Tuning an antibody Fv against a glutaredoxin family protein

The target is a glutaredoxin family protein from Burkholderiaceae: MKRASGAPFVLYGRAWCHLCEDMRAELEPIAARHGLGVEWIDIDEDPLLEARYNERVPVLMLDGVELCQYRLDVRAVNAALDAREPRGR

The starting Fv has a heavy chain (HC) and a light chain (LC), each numbered sequentially: VH: QVQLQETGGGLVQPGASMKLSCKASGFTLPNNILYWVRQRPGQGLEWVAWIIEVIDKFDYNDKVKGRATITRDTSSNTAYLQMSSLTSEDTAVYYCAREYGPKTYWGQGTTVTVSS VL: DIVLTQTPLTLPVSPGQRATISCRASQSLYKFGKNRLQWYQQKPGQPPKLLVYWASNLASGVPARFSGSGSGTDFTLTIHPVEPEDFATYFCQQSLQLPYTFGGGTKLEIK

This is the structural model for those sequences.
């Protein structure tokens, strides 16, 4: 069972995107270690998202803040996770 | 339309260099993979090189490593494959290919013949 | 690099019959709910034409007599019934990881 609803990580991508799949594969283990979900959003299913993100995917968000694009920035992710997590979890 | 057109093939002497071009039209996704594939006479498809421009990441088949360079000119939406020290093993039809949606788009191919 | 092994190398069939072409991958091609295997058709003097993507999805404009199946490491392209325009060479291709690699091809020949 998922512990959290509304995944705090949001990854904007598209179905046929090597960079998007690479970022997702690298992110999912990190998110899992912190008990956080990853919401995958296919920008081609929403014209507004396609217009905004087209050539920019993959784009990774945490709590609505953009952390990186194209490649996973593990340092930025870890820094954002450190700033986010409550003490004692 | 999305169209890819390769140019730059022809007859070359052993030891010479070549520079192949792949011009794309109706297609501007630099975050997708662009790759070169060749096909020797009567044989299958063999990857030659690939690039993802937005992360400056690329690689080459071991058979061409050290003598091949893949580049792009985004202002002209054109990719290039340059190879030096050509041998008869490099005689092939060279295709460029790019992913877009559920499709990979292929050019028509350009033939390179390395004469002995 | 992921190796794709196609069998048979040559497949003689008569029009109206069923053709079955196999592709075996050196590792599973399954990732994020999809098997990352494509099938292409190539006629002499032409570039490859996509028939099937992600193992079983028929590309736009491709006749329903073509179908793909399989998962993991074992994949099949089926043509039924074979039509005269289907005599060509068929390649599998994996898109799981770079470099994208191709099978050696299967030449479909008139029997």
């Amino acid at each position: 069972m998922k512990r959290a609803s509304g995944a705090p990580f949001v990854l904007y991508g598209r179905a046929w995107c090597h960079l998007c799949e690479d970022m997702r594969a690298e992110l999912e283990p990190i998110a899992a270690r912190h008990g956080l979900g990853v919401e995958w959003i296919d920008i081609d299913e929403d014209p507004l998202l396609e217009a905004r993100y087209n050539e920019r995917v993959p784009v990774l968000m945490l709590d609505g803040v953009e952390l990186c694009q194209y490649r996973l920035d593990v340092r930025a992710v870890n820094a954002a996770l450190d700033a986010r997590e409550p003490r004692g979890r | 339309q999305v169209q890819l057109q390769e140019t730059g093939g022809g007859l070359v002497q052993p030891g010479a260099s070549m520079k192949l071009s792949c011009k794309a039209s109706g297609f501007t996704l630099p975050n997708n993979i662009l790759y070169w594939v060749r096909q020797r006479p009567g044989q299958g498809l063999e990857w030659v090189a690939w690039i993802i421009e937005v992360i400056d990441k690329f690689d080459y088949n071991d058979k061409v490593k050290g003598r091949a360079t893949i580049t792009r000119d985004t202002s002209s939406n054109t990719a290039y494959l340059q190879m030096s020290s050509l041998t008869s093993e490099d005689t092939a039809v060279y295709y460029c290919a790019r992913e877009y949606g559920p499709k990979t788009y292929w050019g028509q191919g350009t033939t390179v013949t390395v004469s002995s | 690099d992921i190796v794709l092994t196609q069998t048979p190398l040559t497949l003689p069939v008569s029009p109206g019959q069923r053709a079955t072409i196999s592709c075996r991958a050196s590792q599973s091609l399954y990732k994020f709910g999809k098997n990352r295997l494509q099938w292409y058709q190539q006629k002499p003097g032409q570039p490859p034409k996509l028939l099937v993507y992600w193992a079983s999805n028929l590309a736009s404009g491709v006749p329903a007599r073509f179908s793909g199946s399989g998962s993991g490491t074992d994949f099949t392209l089926t043509i039924h019934p074979v039509e005269p325009e289907d005599f060509a060479t068929y390649f599998c291709q994996q898109s799981l990881q770079l470099p994208y690699t191709f099978g050696g091809g299967t030449k479909l020949e008139i029997k």

Every structure and outcome here comes from a prediction model, and none from an assay.

In round 1, swapping in I to M at HC position 55 is predicted to leave binding about the same. Methionine rests against the target's L19, Y70 and R71 just as isoleucine does, so this site seems to accept either nonpolar shape. The starting design remains the running best.

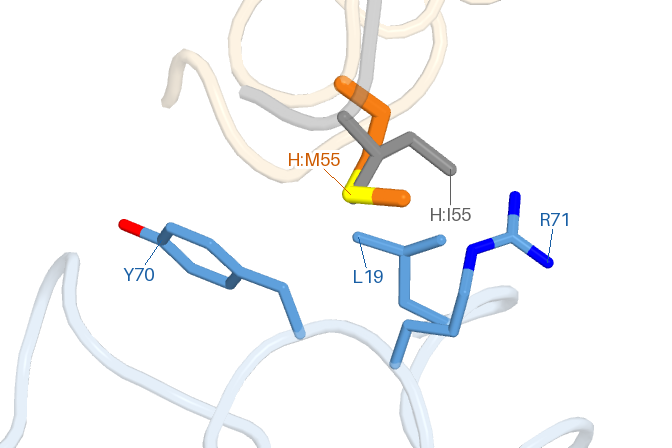
HC I to M at position 55 beside target L19, Y70 and R71, with the old side chain gray, the new one orange and target residues blue. Only one of the repeated predictions is pictured each time, with dashes for its possible hydrogen bonds; the text follows the consensus of the predictions, so the two can differ.

Round 2 pairs P to G at HC position 30 with F to G at LC position 32. The predicted verdict is a large loss. The proline lies against target E55, and the phenylalanine covers target E21, R24 and A25. Glycine removes those surfaces and can loosen both loops. The model cannot place this variant reliably, and either mutation could be responsible.

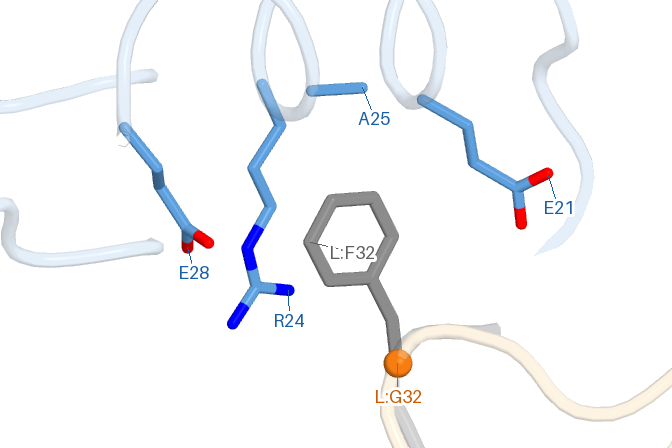
LC F to G at position 32, laid onto the earlier pose, with target E21, R24, A25 and E28.

In round 3, the model suggests that I to Q at HC position 55, with L to S at LC position 98, leaves affinity far lower. Both put polar groups where nonpolar ones meet the target, the first at L19, Y70 and R71 and the second at H18. Lost hydrophobic contact is a plausible cause, but no dependable pose emerges.

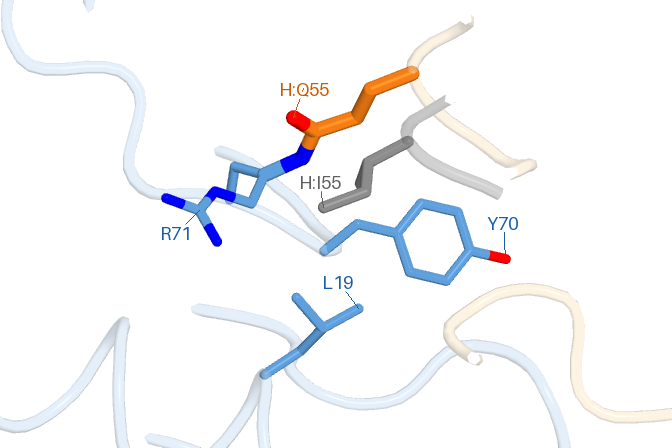
HC I to Q at position 55, with target L19, Y70 and R71.

In round 4, a binder carrying W to R at LC position 54 is predicted to underperform the running best. The tryptophan in CDR-L2 lies against target A15 and W16. The new pose is uncertain, but a flexible, charged arginine is probably a poor substitute for that broad ring.

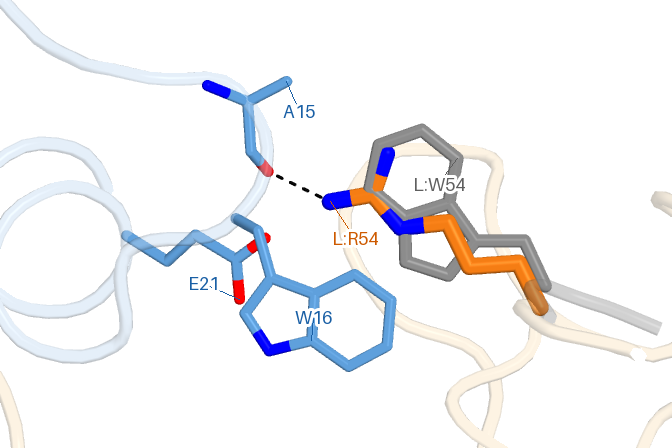
LC W to R at position 54, with target A15, W16 and E21.

In round 5, making I to V at HC position 33 should give a stronger binder, by the model's estimate. The smaller side chain in CDR-H1 only grazes target H18, where isoleucine sits firmly, while HC E99 gains a hydrogen bond to target W16. Trimming one carbon may let neighboring residues settle better. This becomes the running best.

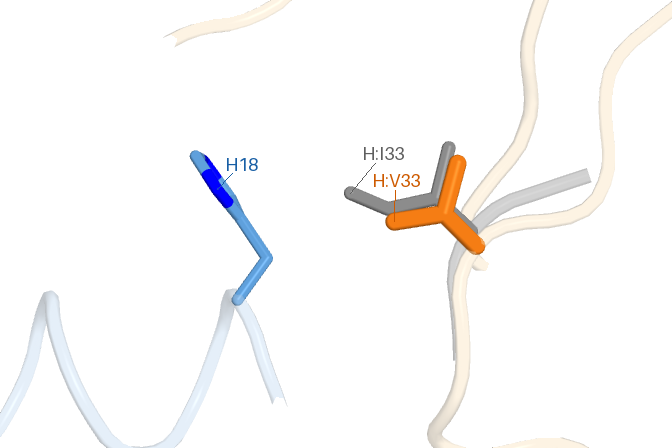
HC I to V at position 33, with target H18.

Round 6 combines G to K at HC position 101 with K to R at LC position 31. The computed verdict is a gain. The glycine in CDR-H3 merely brushes target W16, whereas lysine forms salt bridges with target D44 and E50, despite the nearby positive charge of target R14. In CDR-L1, arginine turns a glancing approach into salt bridges with target E21 and D22. Either charge pairing could explain the gain, and both mutations are carried forward.

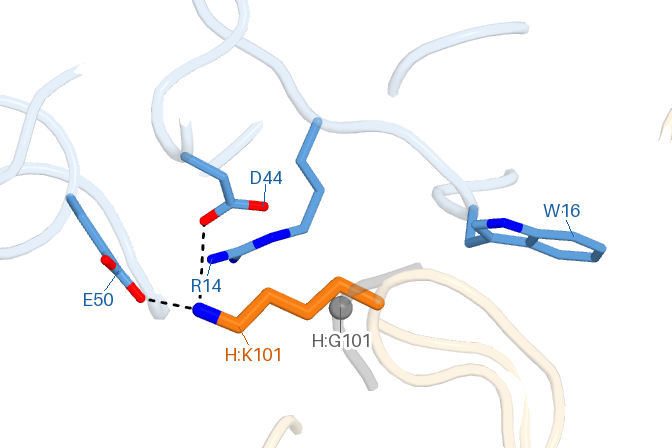
HC G to K at position 101, with target R14, W16, D44 and E50.

For round 7, the model suggests that I to Q at HC position 55, with E to L at HC position 99, lowers affinity sharply. The isoleucine contacts target Y70 and R71, and the glutamate skims target W16, C17 and H18. The variant has no reliable pose. Glutamine at position 55 again accompanies a large drop, but its own share remains unknown.

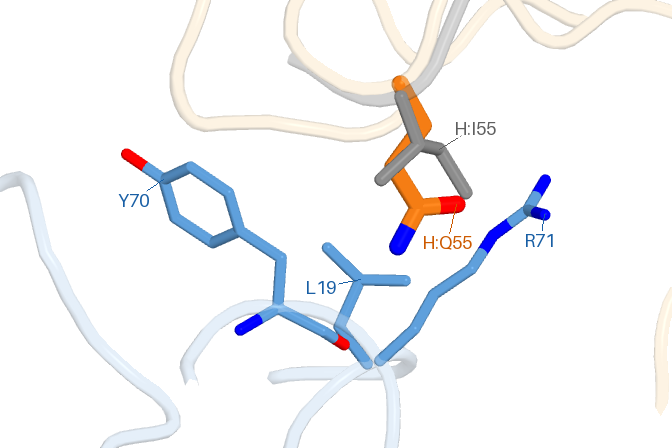
HC I to Q at position 55, laid onto the earlier pose, with target L19, Y70 and R71.

Round 8 brings L to S at HC position 29 and K to T at HC position 103, and this binder is predicted to outperform the running best. The leucine only grazes target R14, N54 and E55, and serine makes no lasting contact. Position 103 stays at the fringe of target W16.

The benefit may be indirect. HC E99 now hydrogen-bonds to the backbone of target H18, and HC K101 moves onto target W16, giving up its packing against target D44 and its salt bridge to target E50. Both mutations are kept.

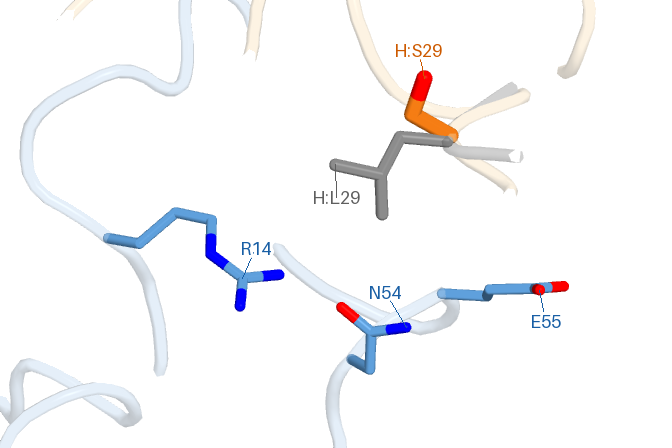
HC L to S at position 29, with target R14, N54 and E55.

In round 9, introducing V to D at HC position 54 is expected to make a much weaker binder. Valine in CDR-H2 sits against target Y70, and aspartate loses that contact. A carboxylate is costly to strip of water, which probably makes it a poor partner for this ring. A new backbone hydrogen bond from HC I55 to target R71 does not compensate.

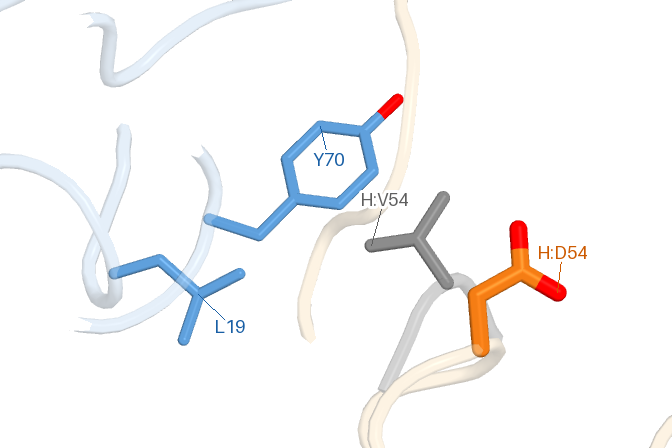
HC V to D at position 54, with target L19 and Y70.

Round 10 tests Y to L at LC position 100, and the predicted verdict is a heavy loss. This CDR-L3 tyrosine both leans on target H18 and hydrogen-bonds to it. Leucine, lacking the ring and hydroxyl, holds neither contact. HC E99 still bonds to that histidine, but no longer to its backbone.

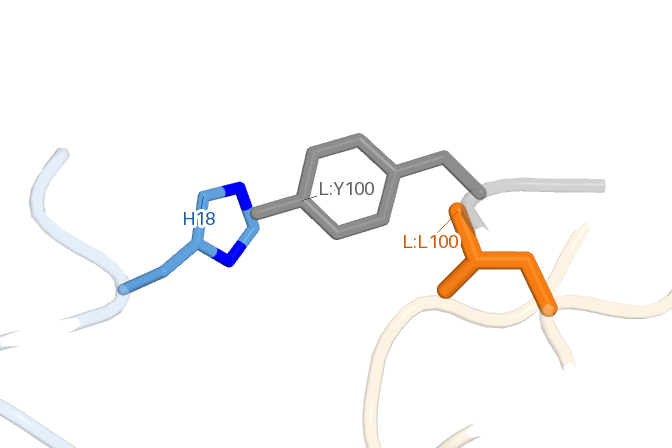
LC Y to L at position 100, with target H18.

In round 11, the model suggests that R to F at LC position 31 leaves affinity lower. Phenylalanine contacts target E21 and A25 but cannot replace the salt bridges to target E21 and D22, and neighboring LC F32 loses its contact with target A25. This acidic stretch of helix appears to reward charge pairing over aromatic bulk.

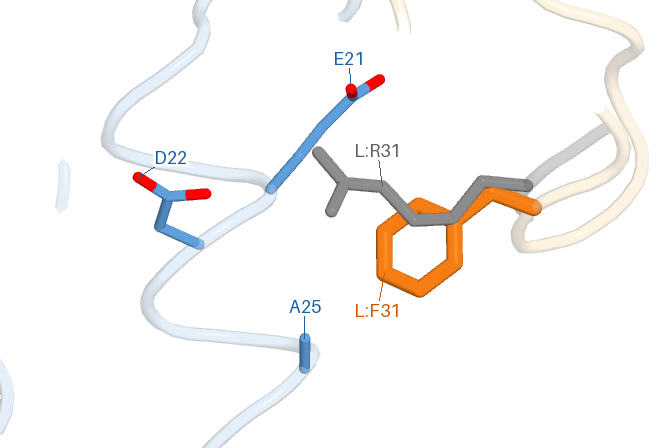
LC R to F at position 31, with target E21, D22 and A25.

In round 12, a binder with Y to Q at HC position 100 is predicted to fall far short of the running best. Both residues only brush target W16, so direct contacts do not explain the result. The tyrosine may support the shape of CDR-H3, since HC E99 loses its bond to the target H18 backbone, even as other contacts appear.

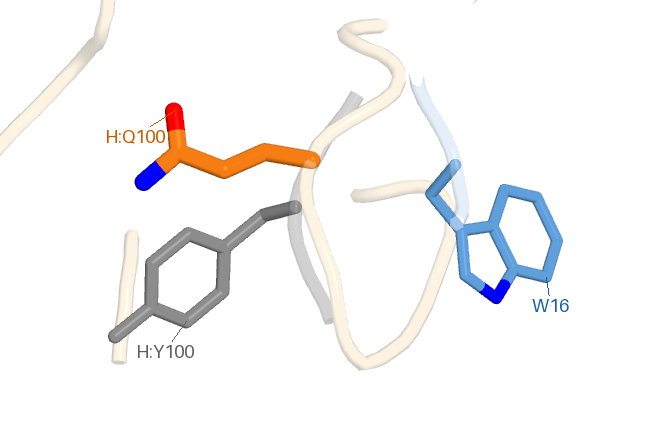
HC Y to Q at position 100, with target W16.

In round 13, swapping in N to V at HC position 31 and R to K at LC position 31 is predicted to weaken binding greatly. Valine still touches target Y70 but lacks the amide that bonds to the backbone of target V57. Lysine keeps the positive charge yet loses the salt bridges to target E21 and D22. The hydrogen bonds from HC E99 and LC Y100 to target H18 also vanish, and the blame cannot be divided between the mutations.

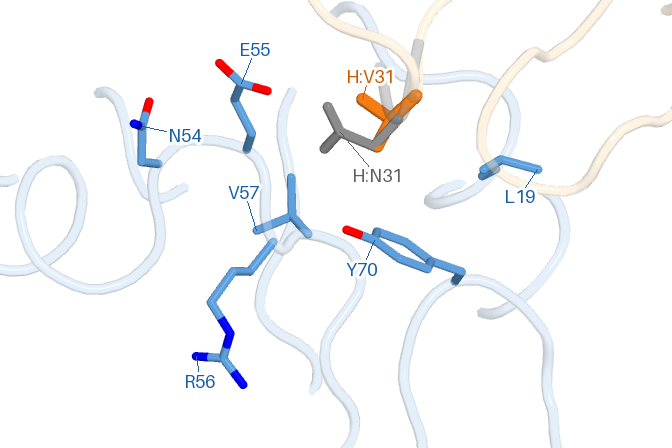
HC N to V at position 31, with target L19, N54, E55, R56, V57 and Y70.

Round 14 tries E to Y at HC position 99, and the computed verdict is a large loss. Tyrosine preserves the contact with target W16 but not the hydrogen bond to the target H18 backbone. A carboxylate is a good acceptor for a backbone NH, so that bond likely matters, although the added bulk could also hurt.

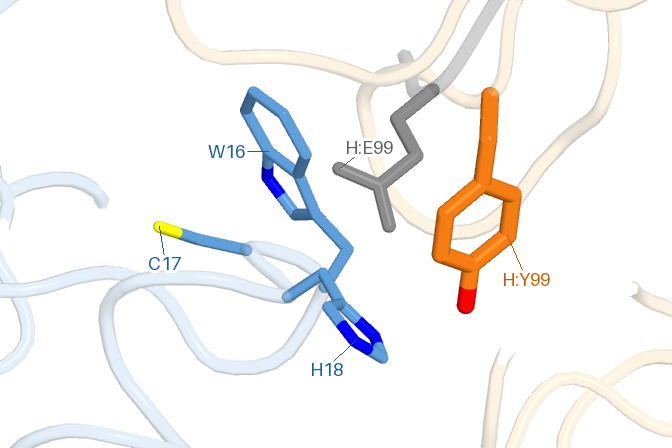
HC E to Y at position 99, with target W16, C17 and H18.

For round 15, the model suggests that I to L at HC position 52, with W to I at LC position 54, leaves affinity much lower. Leucine keeps the contact with target L19, while the new isoleucine reaches target W16 but not A15. HC K101 leaves target W16 for salt bridges with target D44 and E50, and HC E99 loses its backbone bond. Losing the tryptophan is a reasonable suspect given round 4, though the leucine may contribute.

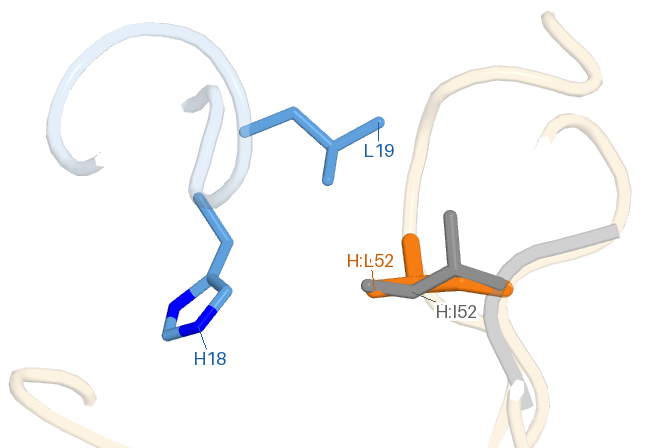
HC I to L at position 52, with target H18 and L19.

Round 16 carries K to G at HC position 101 and L to F at LC position 96, and is predicted to trail the running best by a wide margin. Glycine gives up the lysine's close contact with target W16, while position 96 only skims target H18 with either residue. HC E99 again loses its backbone bond, and new contacts elsewhere do not make up the difference. This fits a useful role for the lysine without isolating it.

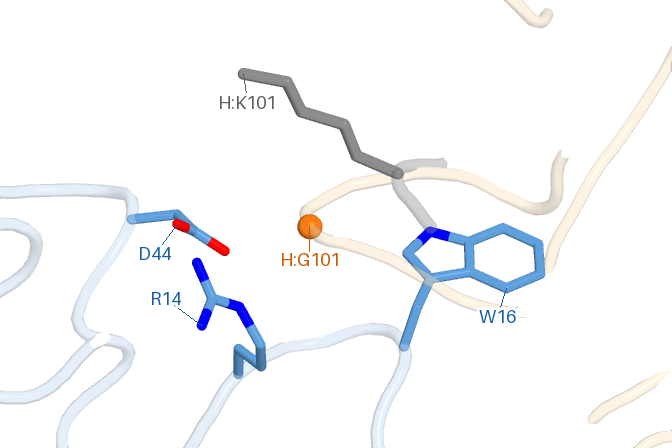
HC K to G at position 101, with target R14, W16 and D44.

In round 17, making N to V at HC position 31 and E to I at HC position 99 is expected to give a far weaker binder. Valine loses target V57 and Y70 and only grazes target E55, while isoleucine retains target W16 alone. Each mutation removes a hydrogen bond to the target's backbone, which nonpolar side chains cannot supply.

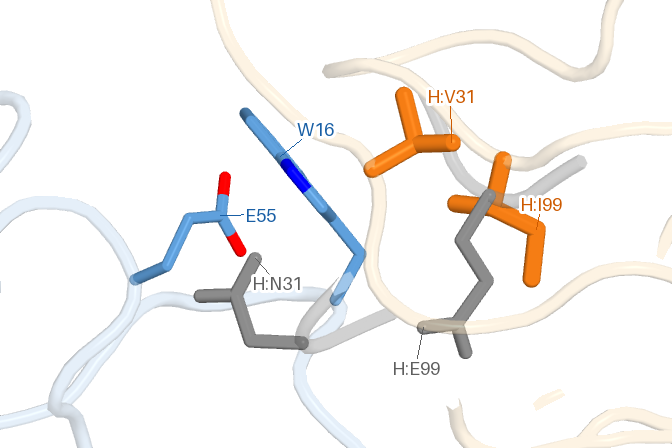
HC N to V at position 31 and E to I at position 99, with the old binder laid onto the new pose beside target W16 and E55.

Round 18 tests K to R at LC position 34, and the predicted verdict is neutral. Both residues only brush target A15, so arginine seems to have little to gain here. The running best is unchanged.

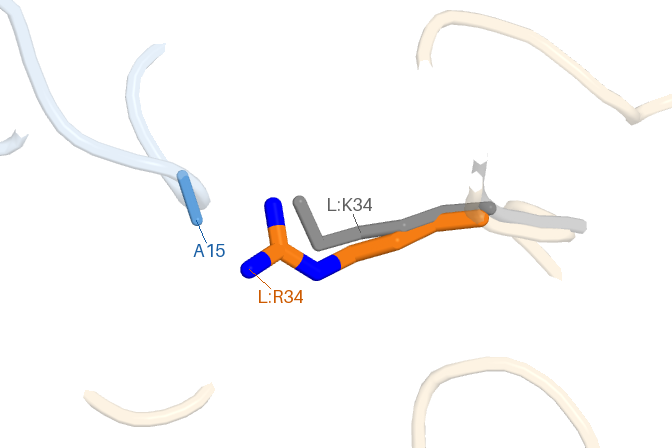
LC K to R at position 34, with target A15.

The best design overall comes from round 8 and is predicted to bind far better than the start, with a confidently modelled interface. It carries L to S at position 29, I to V at 33, G to K at 101 and K to T at 103 in HC, plus K to R at position 31 in LC.

Its sequence is: VH: QVQLQETGGGLVQPGASMKLSCKASGFTSPNNVLYWVRQRPGQGLEWVAWIIEVIDKFDYNDKVKGRATITRDTSSNTAYLQMSSLTSEDTAVYYCAREYKPTTYWGQGTTVTVSS VL: DIVLTQTPLTLPVSPGQRATISCRASQSLYRFGKNRLQWYQQKPGQPPKLLVYWASNLASGVPARFSGSGSGTDFTLTIHPVEPEDFATYFCQQSLQLPYTFGGGTKLEIK

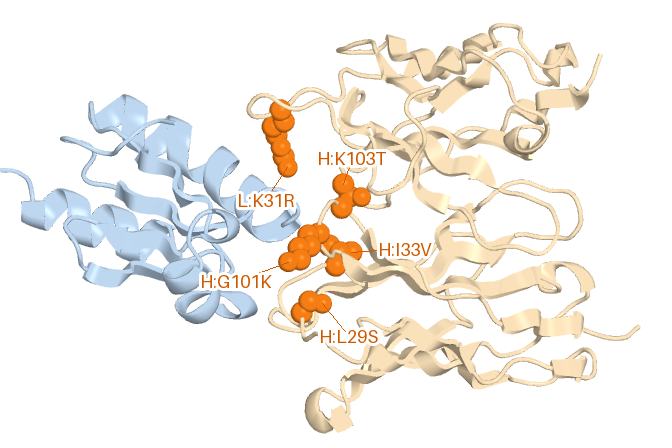
The final complex, with the target pale blue, the binder pale orange and side chains that differ from the start as orange spheres.

The predictions favor a binder that surrounds target W16 and H18. That means tryptophan at LC 54 and probably lysine at HC 101 against the former, and tyrosine at LC 100, a compact valine at HC 33 and glutamate at HC 99 around the latter. They favor nonpolar residues at HC 52, 54 and 55 over target L19 and Y70, and arginine at LC 31 facing target E21 and D22. HC N31, bonded to the target V57 backbone, and LC F32 on the helix look worth keeping, although they change only in paired mutations.

The models argue against putting charge at HC 54 or LC 54, or trading hydrogen bonds and salt bridges for nonpolar bulk. They also discourage replacing HC Y100 just because it makes little contact, since a residue may matter through the neighbors it holds in place.